The starting design is a 122-residue nanobody that finds no well-defined position on its target, the nucleoid-associated protein CMJ77_07345 from Planctomycetales. All structures and changes in binding described here are computed, not measured.

Target sequence: MRQAQEMGGRMQEINEQLKVKRVQGEAGGGMVRVEANGLGEILKVTIEPSLIERQELEMIEDLVPAAVNQALRNAKEAHAELMKSLTDGFELPGLDEAMAKFTGGGNITD

Starting nanobody: QVQLVESGGGSAQPGGSLRLSCAVSGSISDIDSVGWFRQAPGKQRELVARIIKIIDLTNYADSVKGRFTISRDNGWNTVYLQSNSLKPEDSAVYYCNVRADRPFSPKQYDYWGQGTQVTVSS

Structure prediction before any mutation:
């Protein structure tokens, strides 16, 4: 009972750490850059001014999703790395179940 | 730049105690965890104890649970391992580890000390 409450509080602290964690995605050699946190929230999009000046709308529309998808992949990796470090060499009650829910939801690897 | 220097190793009798220290010099921002690993001859390096900073969680290898205590100062500039009830099986080179956040990357930095020998007579 007390251990379950402490683990629940610690999972909330882990989510706060993920919220503070920063990852980045980019496309077009850096012409579009995207910052996200470890929860997968997009925080900032930076577009090279020359794309704006040249009215390269179609290129912007192609590069933004590419940069966002890269940032989101990196956010998922950061989440996985944090969870892996919590179990690195040790068994933590309840954490294996949380990780299985996160990583094993629809992921089928042969 | 960043250096981890272990001290406090040496020889002990079975049942004795040693206190290991790890001084962290240089600038490390955003520490994720600090810990101690050890490597005995012919074996792989193994985790002994770790403090995960954000959740203030301490983890111990089963082989040292109840005998070893990891701690740190308030500034995270020094990490300690109080090693009690020592056994010959605890003989190894002990390494300090600091894992730190790498900005804008899912990966982390790992920093390692040079190691300090602990020898428990049989």
């Amino acid at each position: 009972m007390r251990q379950a409450q402490e683990m629940g509080g610690r999972m909330q602290e882990i989510n706060e750490q993920l919220k503070v964690k920063r990852v980045q995605g980019e496309a077009g050699g850096g012409m579009v850059r995207v910052e996200a946190n470890g929860l997968g929230e997009i925080l900032k999009v930076t577009i090279e001014p020359s794309l704006i000046e040249r009215q390269e709308l179609e290129m912007i529309e192609d590069l933004v999703p590419a940069a966002v998808n890269q940032a989101l992949r990196n956010a998922k990796e950061a989440h996985a790395e944090l969870m892996k470090s919590l179990t690195d060499g040790f068994e933590l009650p309840g954490l294996d179940e949380a990780m299985a829910k996160f990583t094993g939801g629809g992921n089928i690897t042969d | 730049q960043v250096q981890l220097v272990e001290s406090g190793g040496g020889s002990a009798q079975p049942g004795g105690s040693l206190r290991l220290s790890c001084a962290v010099s240089g600038s490390i921002s955003d520490i994720d965890s600090v810990g101690w690993f050890r490597q005995a001859p012919g074996k792989q390096r193994e985790l002994v104890a770790r403090i995960i900073k954000i959740i203030d969680l301490t983890n111990y290898a089963d082989s040292v649970k109840g005998r070893f205590t990891i701690s740190r100062d308030n500034g995270w500039n020094t990490v300690y391992l109080q090693s009690n009830s020592l056994k010959p099986e605890d003989s190894a080179v002990y390494y300090c580890n600091v894992r730190a956040d790498r900005p804008f990357s899912p990966k982390q930095y790992d920093y390692w000390g040079q190691g300090t020998q602990v020898t428990v007579s049989s």

Residues are numbered sequentially along each chain, not by an antibody scheme. Each variant edits the baseline, the best binder so far, in its binding loops, CDR1 to CDR3.

## Variant 1: position 59

The edit is Asn59 to Thr in CDR2, whose contacts cannot be assigned without a settled pose. Computed binding goes down. The placement remains uncertain, so the structure offers no explanation, and the starting design stays the baseline.

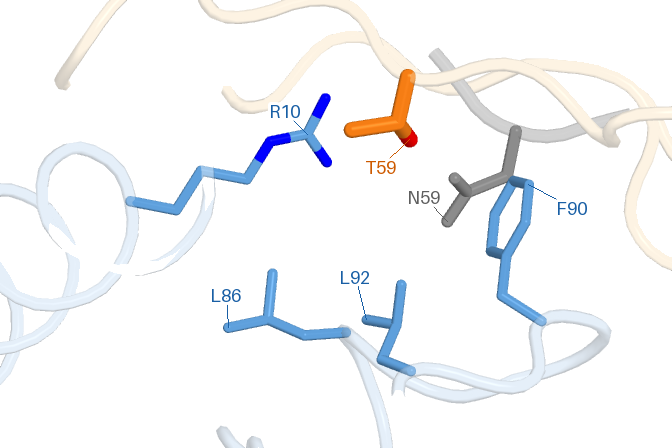
Asn59 to Thr, with the old side chain gray, the new one orange, and target Arg10, Leu86, Phe90 and Leu92 blue. These views use one predicted model apiece and draw its polar contacts as dashes; some don't hold up in repeat predictions, and the text doesn't count them.

## Variant 2: positions 56 and 104

Asp56 to Asn in CDR2 comes with Phe104 to Trp in CDR3; neither old residue has reliable contacts. The pair outperforms the start in silico and becomes the baseline.

A defined pose appears. Trp104 forms a backbone-to-backbone hydrogen bond with target Arg22 and lies against the strand residues Arg22, Val23, Gln24 and Glu35, while Asn56 only grazes target Glu13. The larger ring plausibly anchors the loop, though neither edit is tested alone.

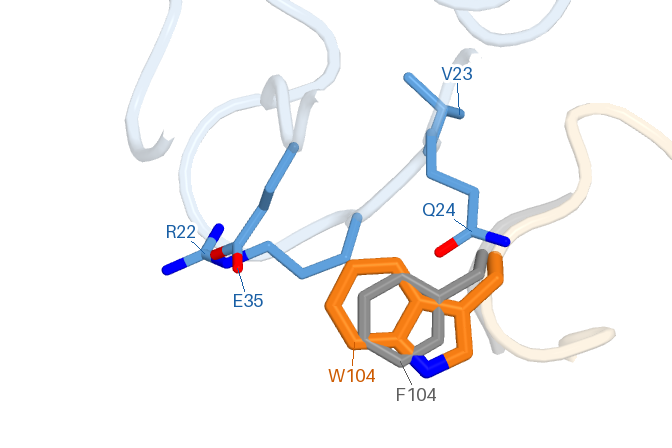
Phe104 to Trp beside target Arg22, Val23, Gln24 and Glu35.

## Variant 3: positions 32, 55, 101 and 108

The edits are Asp32 to Ile in CDR1, Ile55 to Phe in CDR2, and Asp101 to Glu and Gln108 to Ser in CDR3. Asp32 has no steady partner, Ile55 touches target Glu13, Ile14 and Leu86, Asp101 forms a salt bridge with target Lys21, and Gln108 brushes target Ser85. The modelled interaction gets stronger, and all four are carried forward.

Ile32 meets target Ser85, and Phe55 extends its patch to target Arg10 and Leu92. Glu101 touches Lys21 without the salt bridge, while Ser108 hydrogen-bonds to target Glu81. Added packing and hydrogen bonds may outweigh the losses, which include binder Arg50's salt bridge to target Asp88, but the credit cannot be divided.

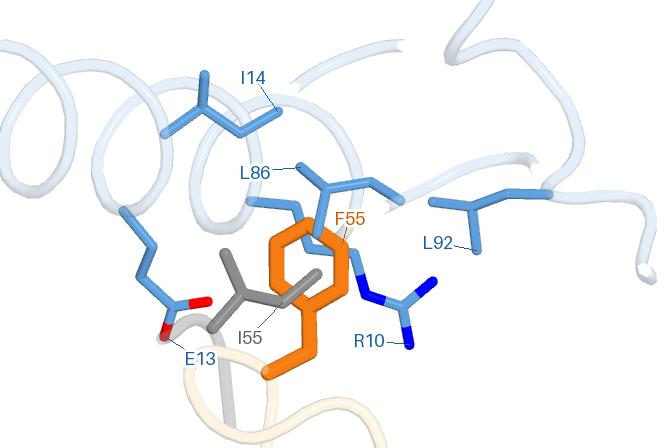
Ile55 to Phe among target Arg10, Glu13, Ile14, Leu86 and Leu92.

## Variant 4: position 54

Ile54 to Phe replaces a CDR2 residue resting on target Ile14, Gln17 and Leu86. This is predicted to destabilize the complex greatly, so Ile54 stays.

Phe54 reaches target Arg10 but leaves Gln17, the pose shifts, and binder Arg50 loses its hydrogen bonds to the target backbone at Ser85 and Asp88. The ring is probably too bulky here, and new contacts with Asp88 do not compensate.

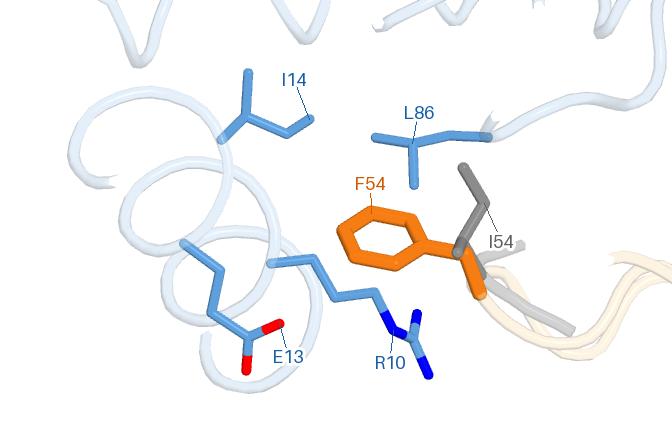
Ile54 to Phe, with the old binder laid onto the new pose, near target Arg10, Glu13, Ile14 and Leu86.

## Variant 5: positions 59 and 107

Asn59 to Val is paired with Lys107 to Tyr in CDR3. Asn59 touches target Phe90, and Lys107 forms a salt bridge with target Glu77. The pair is predicted to be tolerated, without clear gain, and the baseline stands.

Both new residues touch the same partners, but the salt bridge is gone. It may matter little, or the edits may offset each other.

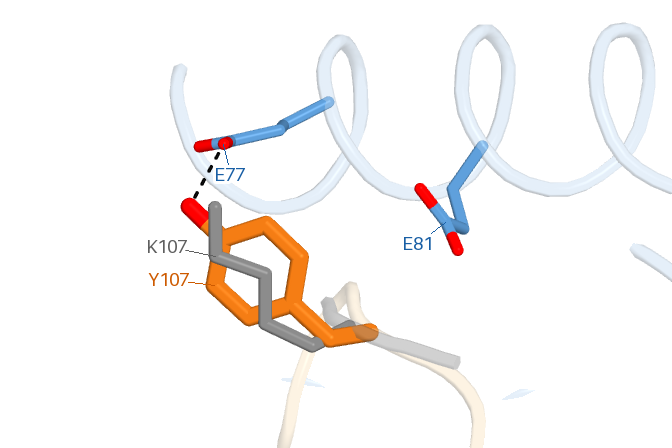
Lys107 to Tyr beside target Glu77 and Glu81.

## Variant 6: positions 55 and 107

Phe55 to Ala accompanies Lys107 to Arg. Phe55 covers target Arg10, Glu13, Ile14, Leu86 and Leu92, while Lys107 pairs with target Glu77. Computed binding drops sharply, and neither edit is kept.

The binder can no longer be placed reliably. Since arginine preserves the positive charge, losing the ring is the likelier cause, although it is not isolated.

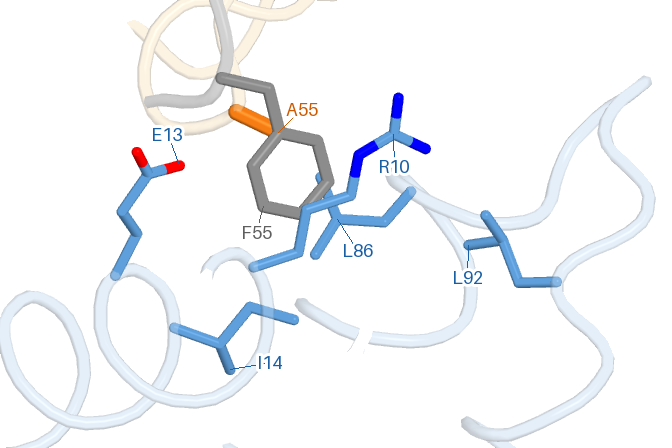
Phe55 to Ala with target Arg10, Glu13, Ile14, Leu86 and Leu92.

## Variant 7: position 106

Pro106 to Leu alters CDR3 where it meets the target's helical Asn74, Glu77 and Ala78. The variant underperforms badly in silico and is set aside.

Leu106 touches the same residues, but contacts rearrange elsewhere: binder Ile32 leaves target Ser85, and binder Arg50 loses its bond to the backbone of target Asp88. Proline restricts backbone motion, so it may hold the loop in a useful shape.

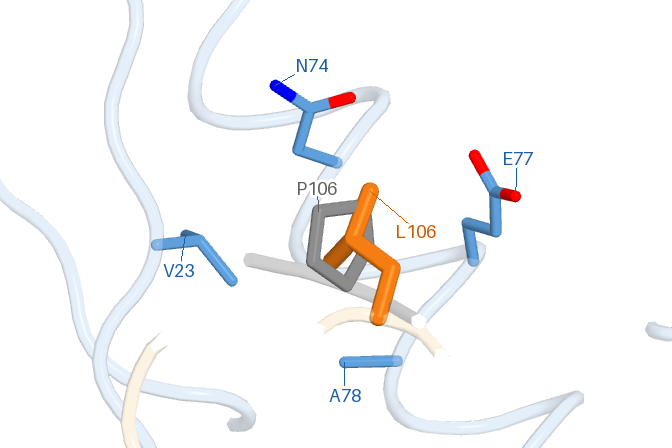
Pro106 to Leu near target Val23, Asn74, Glu77 and Ala78.

## Variant 8: position 32

Ile32 to Met lengthens a side chain lying against target Ser85. The modelled interaction gets weaker, so Ile32 remains.

Met32 also reaches target Leu82, while binder Arg50 loses its bond to the Ser85 backbone. Ordering a flexible methionine may cost more than the extra contact returns.

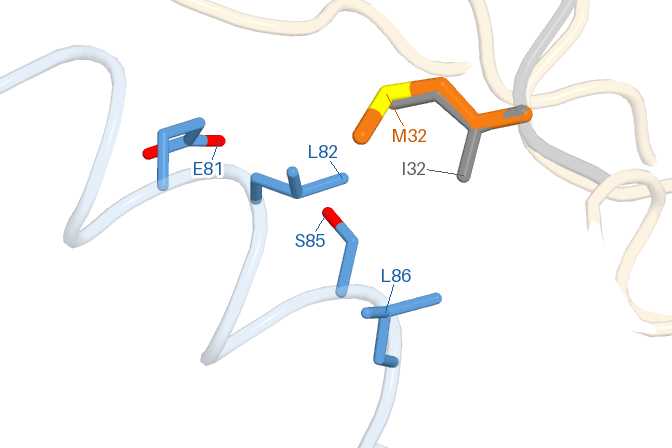
Ile32 to Met beside target Glu81, Leu82, Ser85 and Leu86.

## Variant 9: positions 102 and 108

Arg102 to Asp and Ser108 to Phe both fall in CDR3. Arg102 makes a backbone hydrogen bond to target Lys21, and Ser108 hydrogen-bonds to target Glu81. Together the edits are predicted to be damaging and are dropped.

Asp102 keeps the backbone bond. Phe108 lies on target Glu81, Lys84 and Ser85 without serine's hydrogen bonds, the pose shifts, and binder Trp104 loses some packing. Bulk at 108 is a plausible cause, but the charge reversal at 102 may contribute.

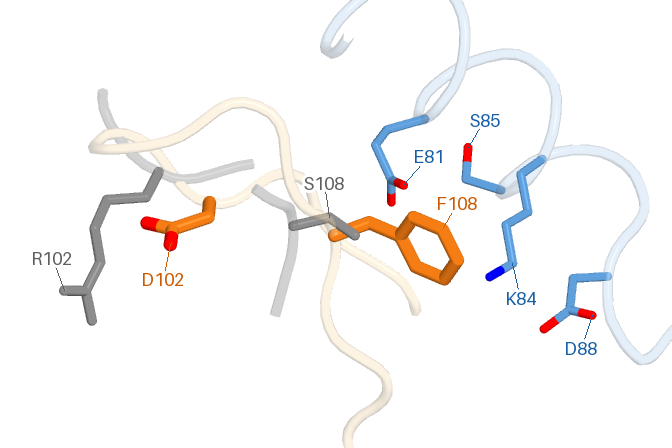
Ser108 to Phe and Arg102 to Asp, with target Glu81, Lys84, Ser85 and Asp88.

## Variant 10: position 106

Pro106 to Ile again replaces the proline on target Asn74, Glu77 and Ala78. Computed binding falls, and proline stays.

Ile106 trades target Ala78 for Glu81, and binder Lys107 loses contact with Glu77. As with leucine, a hydrophobic side chain seems unable to replace proline's shape and rigidity.

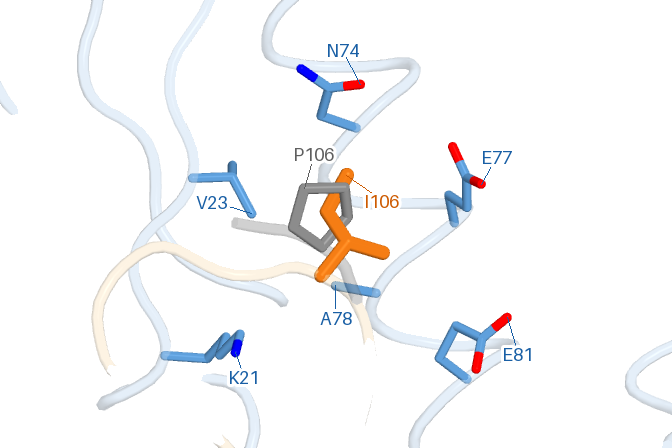
Pro106 to Ile near target Lys21, Val23, Asn74, Glu77, Ala78 and Glu81.

## Variant 11: positions 32, 52, 54 and 104

This variant combines Ile32 to Lys, Ile52 to Leu, Ile54 to Leu and Trp104 to Arg. Ile32 touches target Ser85, Ile52 in CDR2 grazes target Leu86, Ile54 meets target Ile14, Gln17 and Leu86, and Trp104 covers the target's strands. The modelled interaction becomes far weaker, and the baseline holds.

No dependable pose remains. Placing charges at two packing positions is a likely cause, though the four effects cannot be separated.

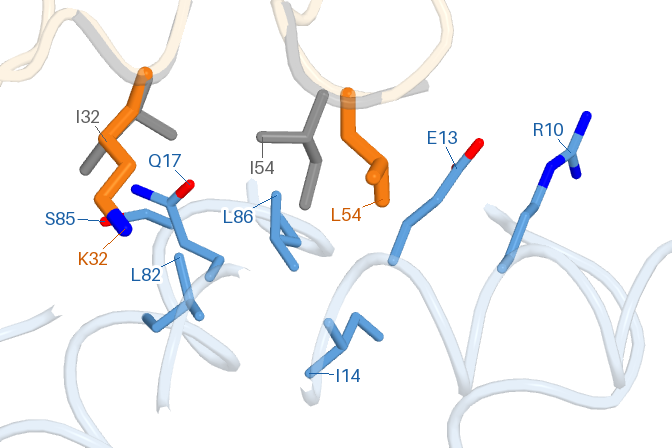
Ile54 to Leu and Ile32 to Lys, laid onto the baseline pose, near target residues including Ile14, Gln17, Ser85 and Leu86.

## Variant 12: position 99

Arg99 to His changes a CDR3 residue that touches and hydrogen-bonds to target Ser85 and forms a salt bridge with target Asp88. The edit is predicted to stabilize the complex and joins the baseline.

His99 keeps the Ser85 interactions but gives up the bridge, while binder Glu101 gains one with target Lys21. A compact hydrogen-bonding side chain may fit here at less cost than a long, flexible one.

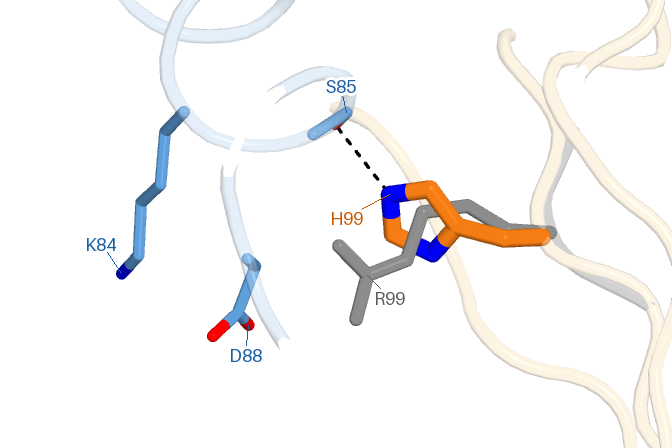
Arg99 to His beside target Lys84, Ser85 and Asp88.

## Variant 13: position 109

Tyr109 to Glu alters a CDR3 residue with no lasting target contact. Computed binding is essentially unchanged, and the edit is not adopted.

Glu109 finds no partner either, which may explain the indifference. Elsewhere, binder Glu101 exchanges its salt bridge for a hydrogen bond to target Gln17.

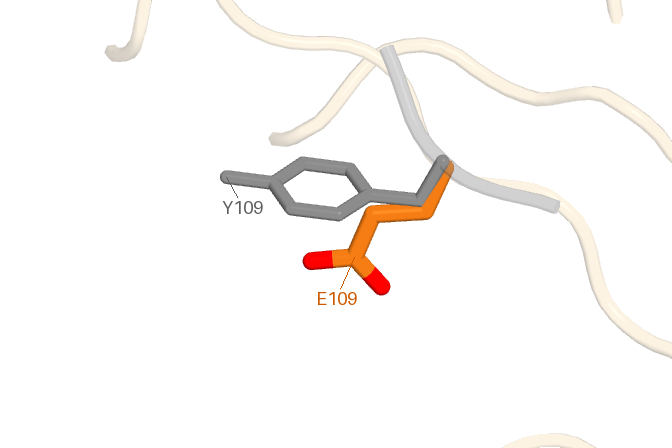
Tyr109 to Glu, with no target residue close enough to draw.

## Variant 14: positions 102 and 109

Arg102 to Val comes with Tyr109 to Ile. Arg102 has its backbone bond to target Lys21, and Tyr109 has no steady partner. The pair is predicted to be advantageous and becomes the baseline.

Val102 keeps that bond, and Ile109 stays off the target. Binder Glu101 makes the same exchange as in the neutral variant 13, so the contacts do not explain the gain.

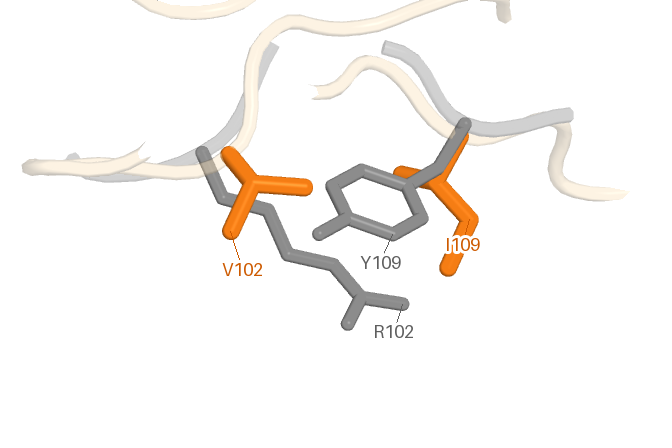
Arg102 to Val and Tyr109 to Ile, with no target residue close enough to draw.

## Variant 15: positions 105 and 108

The CDR3 edits are Ser105 to Arg and Ser108 to Ala. Ser105 makes a backbone hydrogen bond to target Lys21, and Ser108 bonds to target Glu81. The variant underperforms by a wide margin in silico, so both serines stay.

Its placement becomes uncertain. Arginine may crowd the loop, and alanine lacks the hydroxyl that can bond to Glu81; either or both could be responsible.

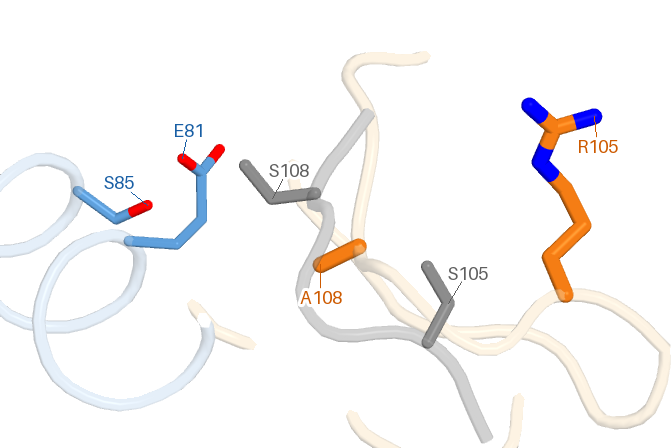
Ser108 to Ala and Ser105 to Arg, laid onto the baseline pose, with target Glu81 and Ser85.

## Variant 16: position 55

Phe55 to Tyr adds a hydroxyl to the ring covering target Arg10, Glu13, Ile14, Leu86 and Leu92. Computed binding goes down, and Phe55 is retained.

Tyr55 touches only Arg10 and Ile14. Its polar tip is probably ill-suited to the patch formed by the target's leucines.

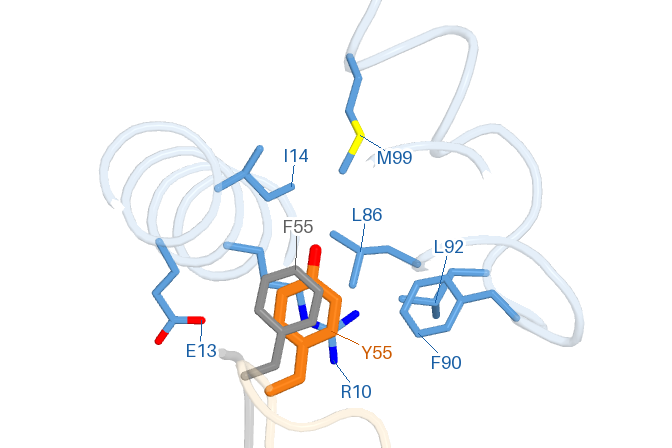
Phe55 to Tyr among target Arg10, Glu13, Ile14, Leu86, Phe90, Leu92 and Met99.

## The resulting design and what the target wants

Variant 14 is the best overall, with a well-defined modelled interface and far stronger predicted binding than the start. It carries Ile32, Phe55, Asn56, His99, Glu101, Val102, Trp104, Ser108 and Ile109.

Final nanobody: QVQLVESGGGSAQPGGSLRLSCAVSGSISDIISVGWFRQAPGKQRELVARIIKIFNLTNYADSVKGRFTISRDNGWNTVYLQSNSLKPEDSAVYYCNVHAEVPWSPKSIDYWGQGTQVTVSS

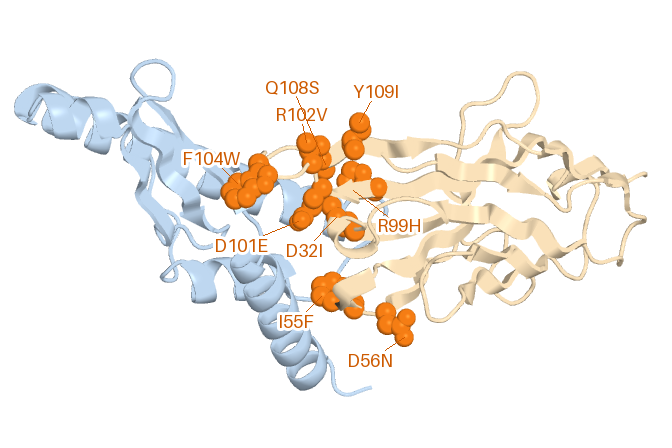
The whole final complex, with the target pale blue, the binder pale orange, and side chains that differ from the start as orange spheres.

The predictions favor closely fitted hydrophobic side chains against the target's helices: binder Ile54 and Phe55 around target Ile14 and Leu86, and binder Ile32 against target Leu82 and Ser85. In CDR3 they favor a broad aromatic, Trp104, on the target's strands and a rigid Pro106 beside target Ala78.

The preferred polar contacts join binder His99 to target Ser85, binder Ser108 to target Glu81, and binder Arg50 to the backbone of target Asp88. Binder positions 102 and 105 add backbone bonds to target Lys21. Keeping every salt bridge appears unnecessary.

The predictions argue against phenylalanine at 54, methionine at 32, tyrosine at 55 and replacing Pro106. Less certainly, because the edits came in groups, they also disfavor shrinking Phe55, putting positive charges at 32 and 104, and replacing the small polar serines at 105 and 108.